Scientist: The target is a bacterial anti-sigma factor antagonist: MTKANLVIQSIREVTVVNFEDSSILDTLQIQTIGDALYDLVDNRNCRKLILDFSKVRFLSSSALGMLITLRKKAAAIKGELTICSMRDDLRKVFTISRLDKLFNFYKNEEEALNAFGVIGI

The starting minibinder is: NNESEEERERRERREWLREMLELFESLKRYYERDLAEGGGGDEEEEEIREIIRDLKEFIAIIKRELRQ

Predicted starting complex, target first:
Amino acid sequence: MTKANLVIQSIREVTVVNFEDSSILDTLQIQTIGDALYDLVDNRNCRKLILDFSKVRFLSSSALGMLITLRKKAAAIKGELTICSMRDDLRKVFTISRLDKLFNFYKNEEEALNAFGVIGI
Amino acid sequence: NNESEEERERRERREWLREMLELFESLKRYYERDLAEGGGGDEEEEEIREIIRDLKEFIAIIKRELRQ
């Protein structure tokens, strides 16, 4: 059983998650990632999350389901989930499936942080 | 080693495309069923038809790439 391949850091009250795998296709991998992300919301009260997809090339349908669950969990504690740096072909999957209306997309981490008021910034 | 990474990416992309194809064909069947049941108004039905058109277009693109 492998640990989720994520880099998680805090910037003020915002939690920034970088996915380190280029392919998120395996069922066990997705469960491991999901458990780590759910823990941030369920057990650590992380209310402002940025998911950085800059290294991700492929994202399975199960991974989409995991993101939807994470969004619901964040909403339940009055939190917000944002996505940044997603490739166009992956972004198109969200648009075609009409899932794009559930998420806020930003070009990069700086713009996502800006949306949370963490720029300065 | 260049070749090995390229082979891996091609294999992973094809796996991903097959998963997306299954997802989109399932979604298309769902919306086609919803439209056939006729529970919505004219505006809702037109939105569903747009969704079905988009799904058909993307499905065709995926199938073309998978045949290569």
């Amino acid at each position: 059983m492998t640990k989720a391949n994520l880099v998680i850091q805090s910037i003020r009250e915002v939690t920034v998650v970088n996915f380190e795998d280029s392919s998120i296709l395996d069922t066990l991998q997705i469960q491991t990632i999901g458990d780590a992300l759910y823990d941030l919301v369920d057990n650590r009260n992380c209310r402002k999350l940025i998911l950085d997809f800059s290294k991700v090339r492929f994202l399975s349908s199960s991974a989409l389901g995991m993101l939807i669950t994470l969004r619901k969990k964040a909403a339940a504690i009055k939190g917000e989930l944002t996505i940044c740096s997603m490739r166009d072909d992956l972004r198109k999957v969200f648009t075609i499936s009409r899932l794009d209306k559930l998420f806020n997309f930003y070009k990069n981490e700086e713009e996502a942080l800006n949306a949370f008021g963490v720029i300065g910034i | 080693n260049n070749e090995s990474e390229e082979e891996r990416e091609r294999r992973e992309r094809r796996e991903w495309l097959r998963e997306m194809l299954e997802l989109f064909e399932s979604l298309k069947r769902y919306y086609e069923r919803d439209l056939a049941e006729g529970g919505g108004g004219d505006e809702e039905e037109e939105e569903i038809r747009e969704i079905i058109r988009d799904l058909k277009e993307f499905i065709a693109i995926i199938k073309r790439e998978l045949r290569q």

Colleague: All structures and binding effects here are computed, not measured.

Scientist: The binder's Leu23, in helix 1, rests against the target's Ser61. Is Leu23Phe likely to reinforce the interaction?

Colleague: Yes, greatly, by prediction. Phe23 reaches the target's Leu64 and Ser97 as well as Ser61, so the larger ring probably fills space that leucine leaves open. This mutant becomes the parent.

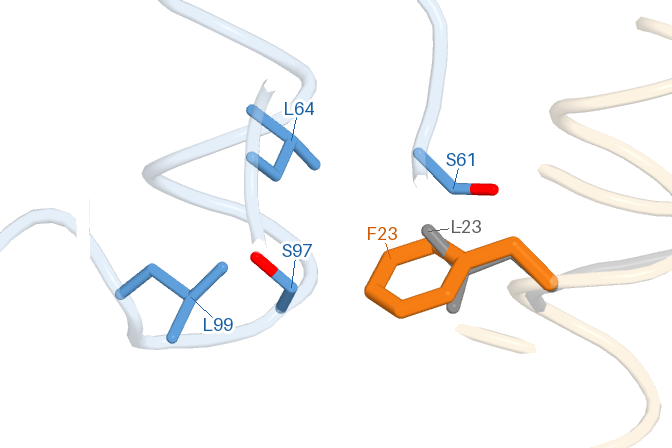
Leu23Phe beside the target's Ser61, Leu64, Ser97 and Leu99, with the old side chain gray, the new one orange and target residues blue. Throughout, dashed lines are the polar contacts of just the one model drawn; only those that persist from model to model count as bonds in the text.

Scientist: Ile61, in the binder's helix 2, has no lasting target contact. How is binding affected by Ile61Glu?

Colleague: Positively, in the model. Glu61 forms a salt bridge with the target's Lys92, the likely source of the gain, and the binder's Phe24 now also meets Ser97. This is the new parent.

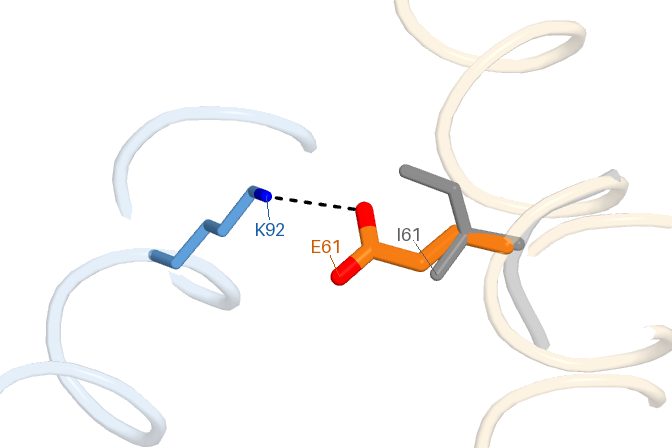
Ile61Glu with the target's Lys92.

Scientist: Our Trp16, in helix 1, contacts the target's Leu25, Phe58, Leu59, Asp89 and Leu90, and hydrogen-bonds to Leu59's backbone. How does Trp16Leu fare?

Colleague: Far worse, with no reliable bound arrangement predicted. Leucine lacks both the broad ring and its hydrogen-bond donor, which suggests tryptophan is an anchor. Trp16 stays.

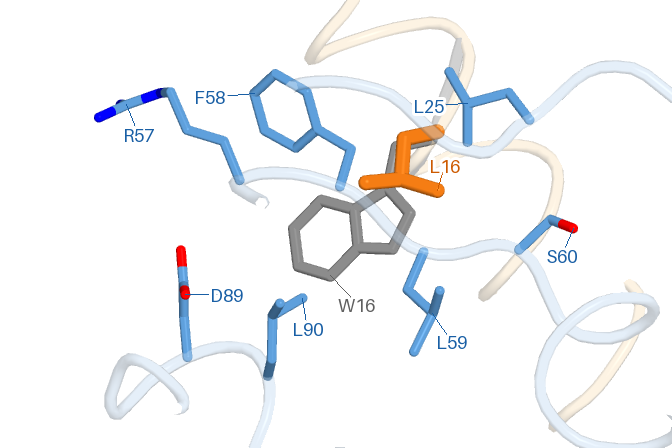
Trp16Leu laid onto the parent's pose, near the target's Leu25, Phe58, Leu59, Asp89 and Leu90.

Scientist: Glu5, near the binder's N-terminus, makes no steady contact. Does binding get better or worse with Glu5Pro?

Colleague: Most likely neither. Pro5 is also away from the target, and proline is often tolerated near a helix's start. The parent is unchanged.

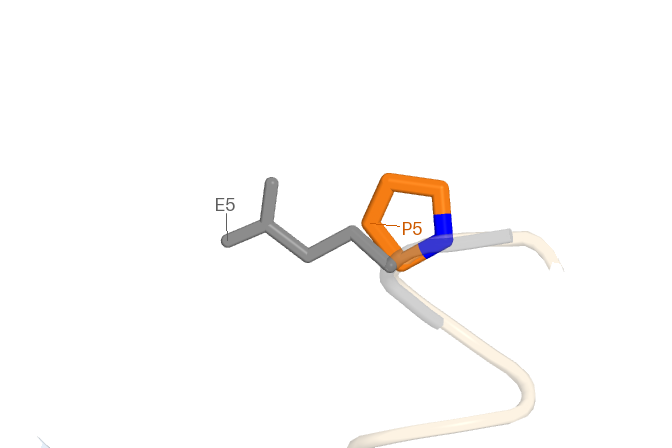
Glu5Pro, with no target residue close enough to draw.

Scientist: Our Arg64, late in helix 2, also lacks a stable contact. Is Arg64Ala predicted to bind more strongly?

Colleague: No, it appears comparable. Alanine suits a helix, and there is apparently no interaction to lose. The edit isn't kept.

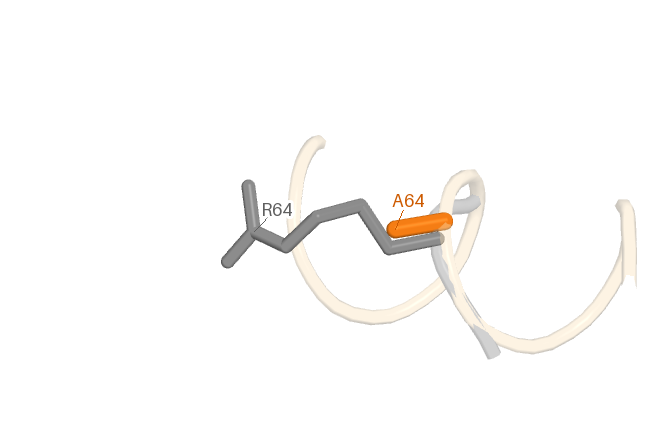
Arg64Ala, with no target residue in drawing range.

Scientist: Our Glu50, in helix 2, just grazes the target's Arg98. Is Glu50Gln an improvement?

Colleague: No, predicted binding is neither better nor worse. Gln50 grazes Arg98 too, so the charge here seems to matter little. Glu50 remains.

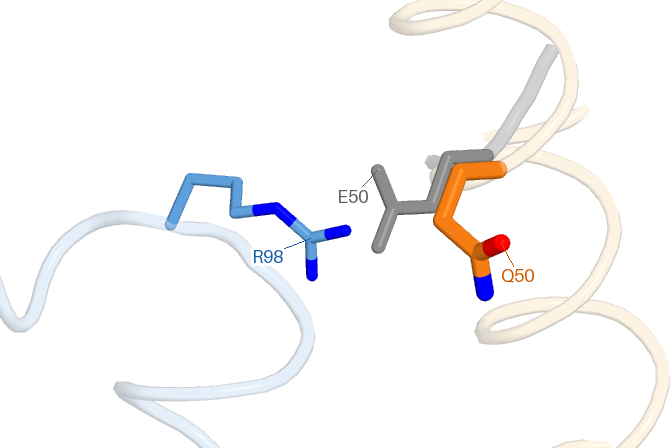
Glu50Gln with the target's Arg98.

Scientist: Our Leu27, in helix 1, lies against the target's Ser97. Is Leu27Met likely to reinforce the interaction?

Colleague: No, it's likely left as is. Methionine, similarly sized and nonpolar, holds the same contact. The parent keeps leucine.

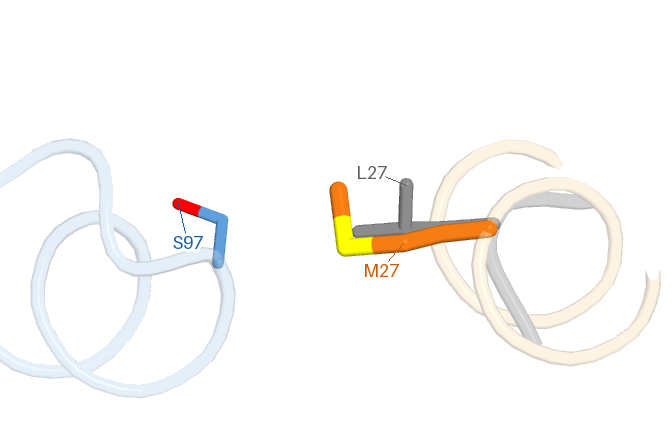
Leu27Met with the target's Ser97.

Scientist: Take those two binder residues together, Leu27 on Ser97 and Glu50 at the edge of Arg98. How do Leu27Ala and Glu50Leu affect binding?

Colleague: Very negatively, the model says. Ala27 loses Ser97, as does the binder's Phe24, while Leu50 still only brushes Arg98. Lost packing is a plausible cause, but neither edit appears alone, so the blame can't be assigned. Both are dropped.

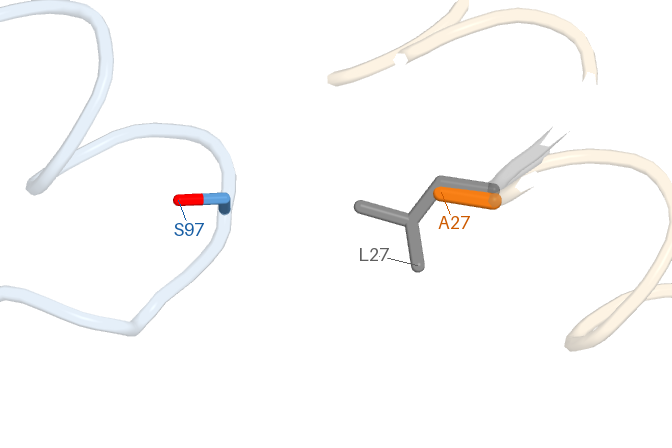
Leu27Ala with the target's Ser97.

Scientist: Our Asp54, in helix 2, forms a salt bridge with the target's Arg98. How does Asp54Lys fare against the parent?

Colleague: It's predicted to fare far worse. Lys54 finds no steady partner and probably repels the arginine. The binder's Glu47 pairs with Arg98 instead, apparently without making up the loss. Asp54 stays.

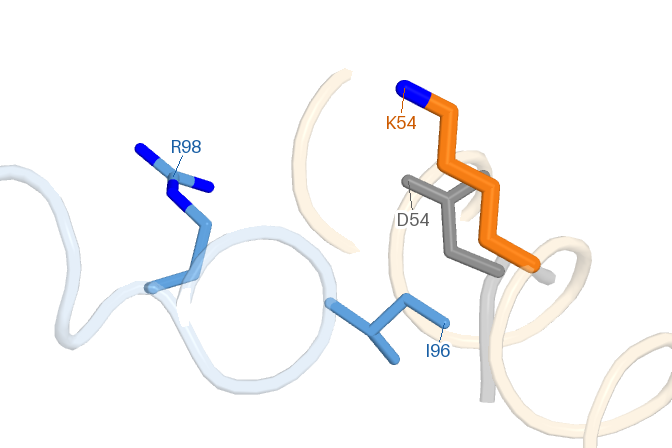
Asp54Lys with the target's Ile96 and Arg98.

Scientist: Our Ile51, a turn earlier, leans on the target's Arg98. Is binding better or worse with Ile51Ala?

Colleague: Most likely neither. Ala51 hardly reaches Arg98, so that packing seems to contribute little. The parent stands.

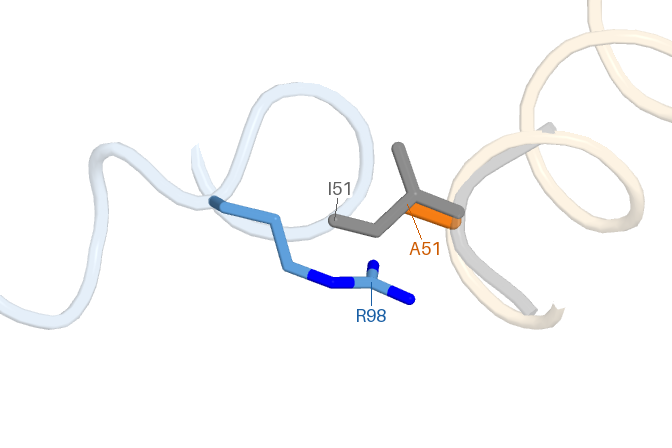
Ile51Ala with the target's Arg98.

Scientist: Our Phe23 spans the target's Ser61, Leu64 and Ser97. Is the reversion, Phe23Leu, predicted to bind more strongly?

Colleague: No, it appears to bind more weakly. Leucine only skims Ser61 and Leu64 and misses Ser97, again suggesting that the ring's reach matters. Phe23 is retained.

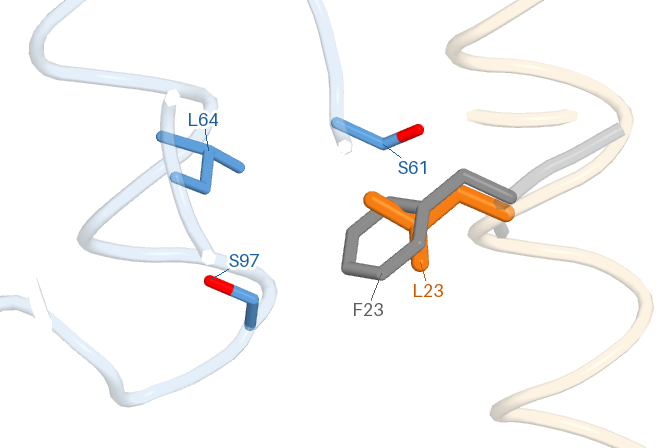
Phe23Leu with the target's Ser61, Leu64 and Ser97.

Scientist: Our Phe24 sits on the target's Val93, Ile96 and Ser97, and our Leu27 on Ser97. Are Phe24Tyr and Leu27Ile together an improvement?

Colleague: No, a large predicted regression, with no dependable placement on the target. The hydroxyl may be unwelcome on that largely nonpolar patch, or isoleucine's branching may disturb the helix's packing. The pair can't separate these explanations, and neither edit is kept.

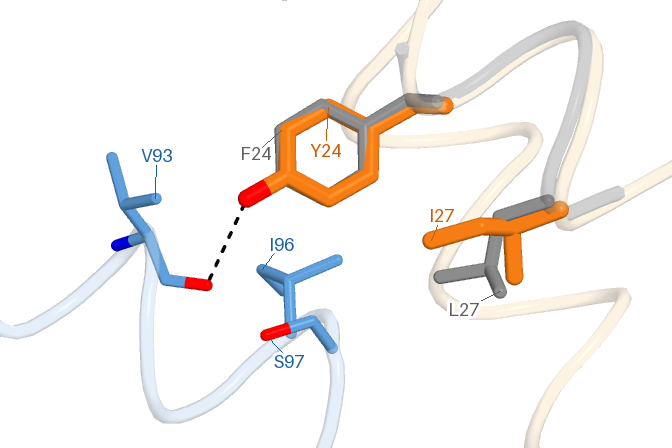
Phe24Tyr and Leu27Ile with the target's Val93, Ile96 and Ser97.

Scientist: Back to our Phe23, against the target's Ser61, Leu64 and Ser97. Is Phe23Ser likely to reinforce the interaction?

Colleague: No, it's likely undermined severely. The new serine hydrogen-bonds to Ser61 but loses the packing. Phenylalanine leads leucine, and serine falls furthest behind, so nonpolar bulk seems worth more than that bond. Phe23 stays.

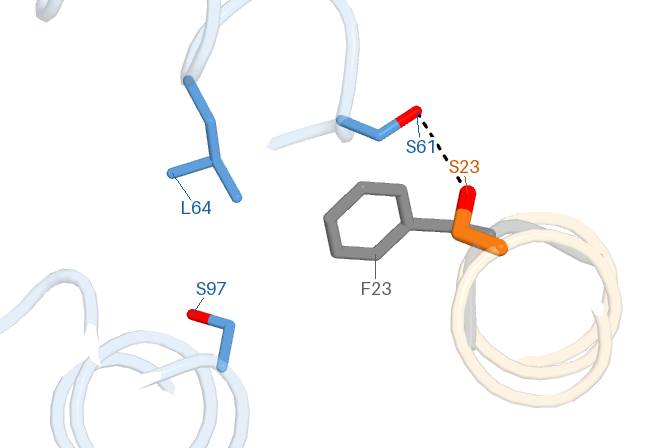
Phe23Ser with the target's Ser61, Leu64 and Ser97.

Scientist: In helix 1, our Glu12 hydrogen-bonds to the target's Ser23 and contacts its Phe58, while our Glu19 rests on its Ser60. How is binding affected by Glu12Arg with Glu19Ala?

Colleague: Very negatively, by prediction, and the model can't place the binder with confidence. Arginine might crowd the target's loop, or alanine might leave Ser60 uncovered. Either or both could be responsible, and the parent takes neither.

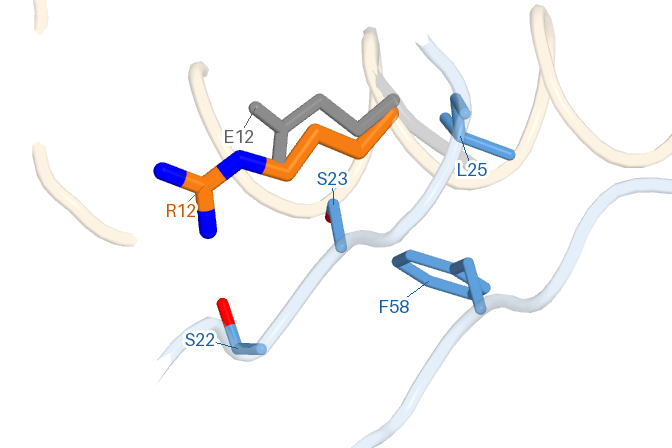
Glu12Arg laid onto the parent's pose, near the target's Ser22, Ser23, Leu25 and Phe58.

Scientist: With our Glu12 still on the target's Ser23 and Phe58, how does Glu12Lys alone fare?

Colleague: About equally, in the prediction. Lys12 gives up the hydrogen bond but still lies along Phe58. That bond seems dispensable, and positive charge here is unlikely by itself to explain the previous mutant. Glu12 remains.

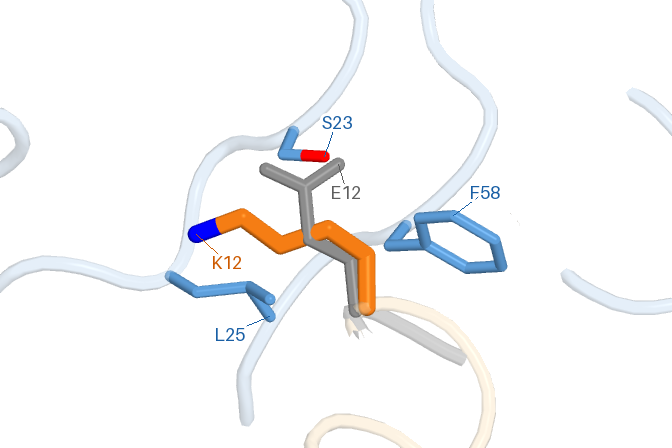
Glu12Lys with the target's Ser23, Leu25 and Phe58.

Scientist: Our Arg8, early in helix 1, lightly brushes the target's Ser22. Can you tell me whether binding gets worse or better with Arg8Ser?

Colleague: Most likely neither. Ser8 makes no steady contact. The binder's Glu15 also slips off the target's Leu25, and the binder's Phe23 off Ser97, so the contacts don't explain the unchanged outcome. The edit isn't adopted.

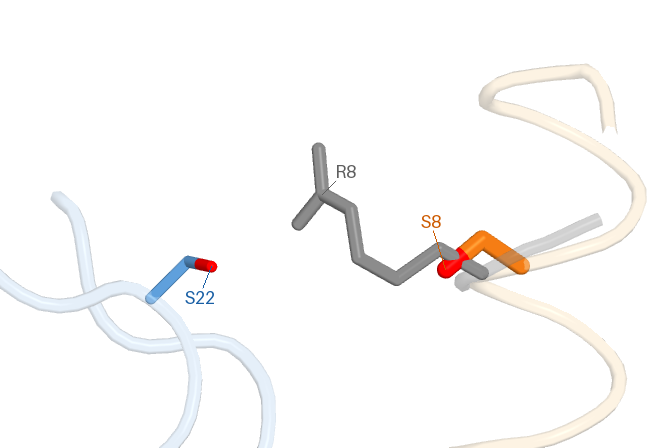
Arg8Ser with the target's Ser22.

Scientist: Our Asp54 pairs with the target's Arg98. Is Asp54Gln predicted to bind more strongly?

Colleague: No, it appears weaker. Glutamine hydrogen-bonds to Arg98 but offers no opposite charge. Going neutral costs less than going positive, which points to charge pairing as this position's job. Asp54 is kept.

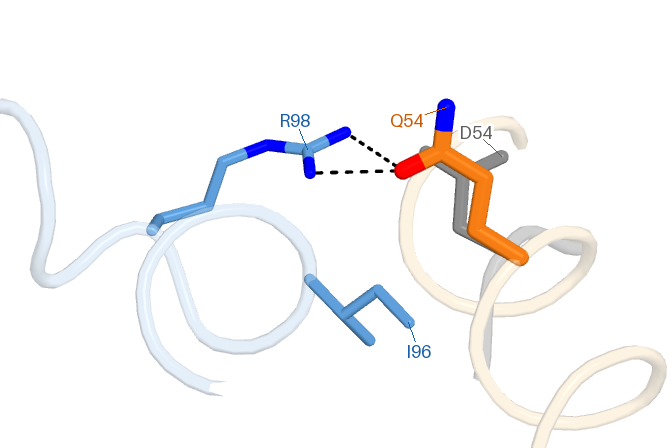
Asp54Gln with the target's Ile96 and Arg98.

Scientist: Our Glu19 rests on the target's Ser60, and our own Phe58, in helix 2, on its Lys92 and Ile96. Do Glu19Asp and Phe58Tyr together improve binding?

Colleague: Yes, a predicted improvement. Asp19 keeps Ser60 and hydrogen-bonds to both the backbone and side chain of Ser61, while Tyr58 keeps phenylalanine's contacts. The shorter acid may be better positioned, though neither edit can be credited alone. Both are carried forward.

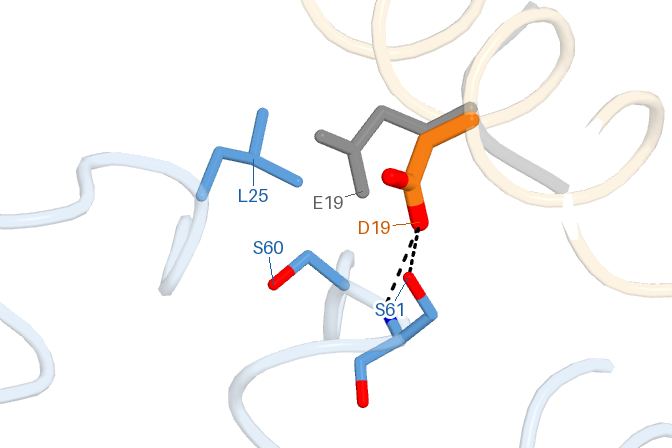
Glu19Asp with the target's Leu25, Ser60 and Ser61.

Scientist: Which design is best overall?

Colleague: That last mutant, combining Leu23Phe, Ile61Glu, Glu19Asp and Phe58Tyr. It has a confidently modelled interface and is predicted to bind far better than the start: NNESEEERERRERREWLRDMLEFFESLKRYYERDLAEGGGGDEEEEEIREIIRDLKEYIAEIKRELRQ

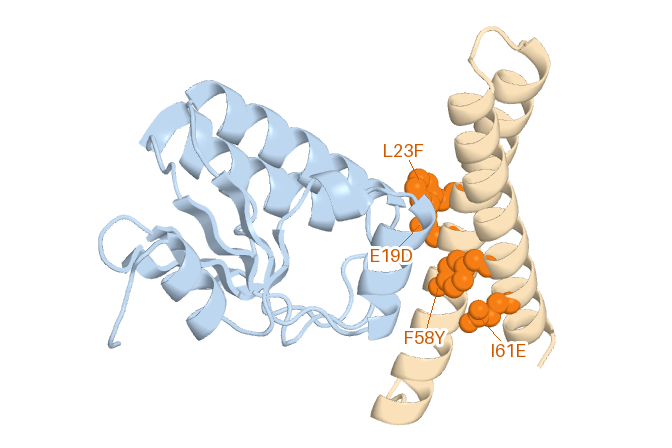
The final complex, with the target pale blue, the binder pale orange and side chains that differ from the start as orange spheres.

Scientist: What does this target want from a binder?

Colleague: The predictions favor large aromatic side chains on helix 1: tryptophan at 16, against the target's Leu25, Phe58 and Leu90 and bonded to Leu59's backbone, and phenylalanine at 23, across Ser61, Leu64 and Ser97. Phe24 covers the target's Val93 and Ile96, and leucine or methionine serves at 27.

On helix 2 they favor acids facing the target's positive charges, Asp54 for Arg98 and Glu61 for Lys92. The binder's Asp19, bonded to Ser61, and Tyr58, over Lys92 and Ile96, are supported as a pair. Binder positions 5, 8, 12, 50, 51 and 64 each tolerate at least one substitution.

The predictions argue against shrinking 16 or 23 and against neutralizing or reversing the charge at 54. They also disfavor three combinations: Leu27Ala with Glu50Leu, Phe24Tyr with Leu27Ile, and Glu12Arg with Glu19Ala.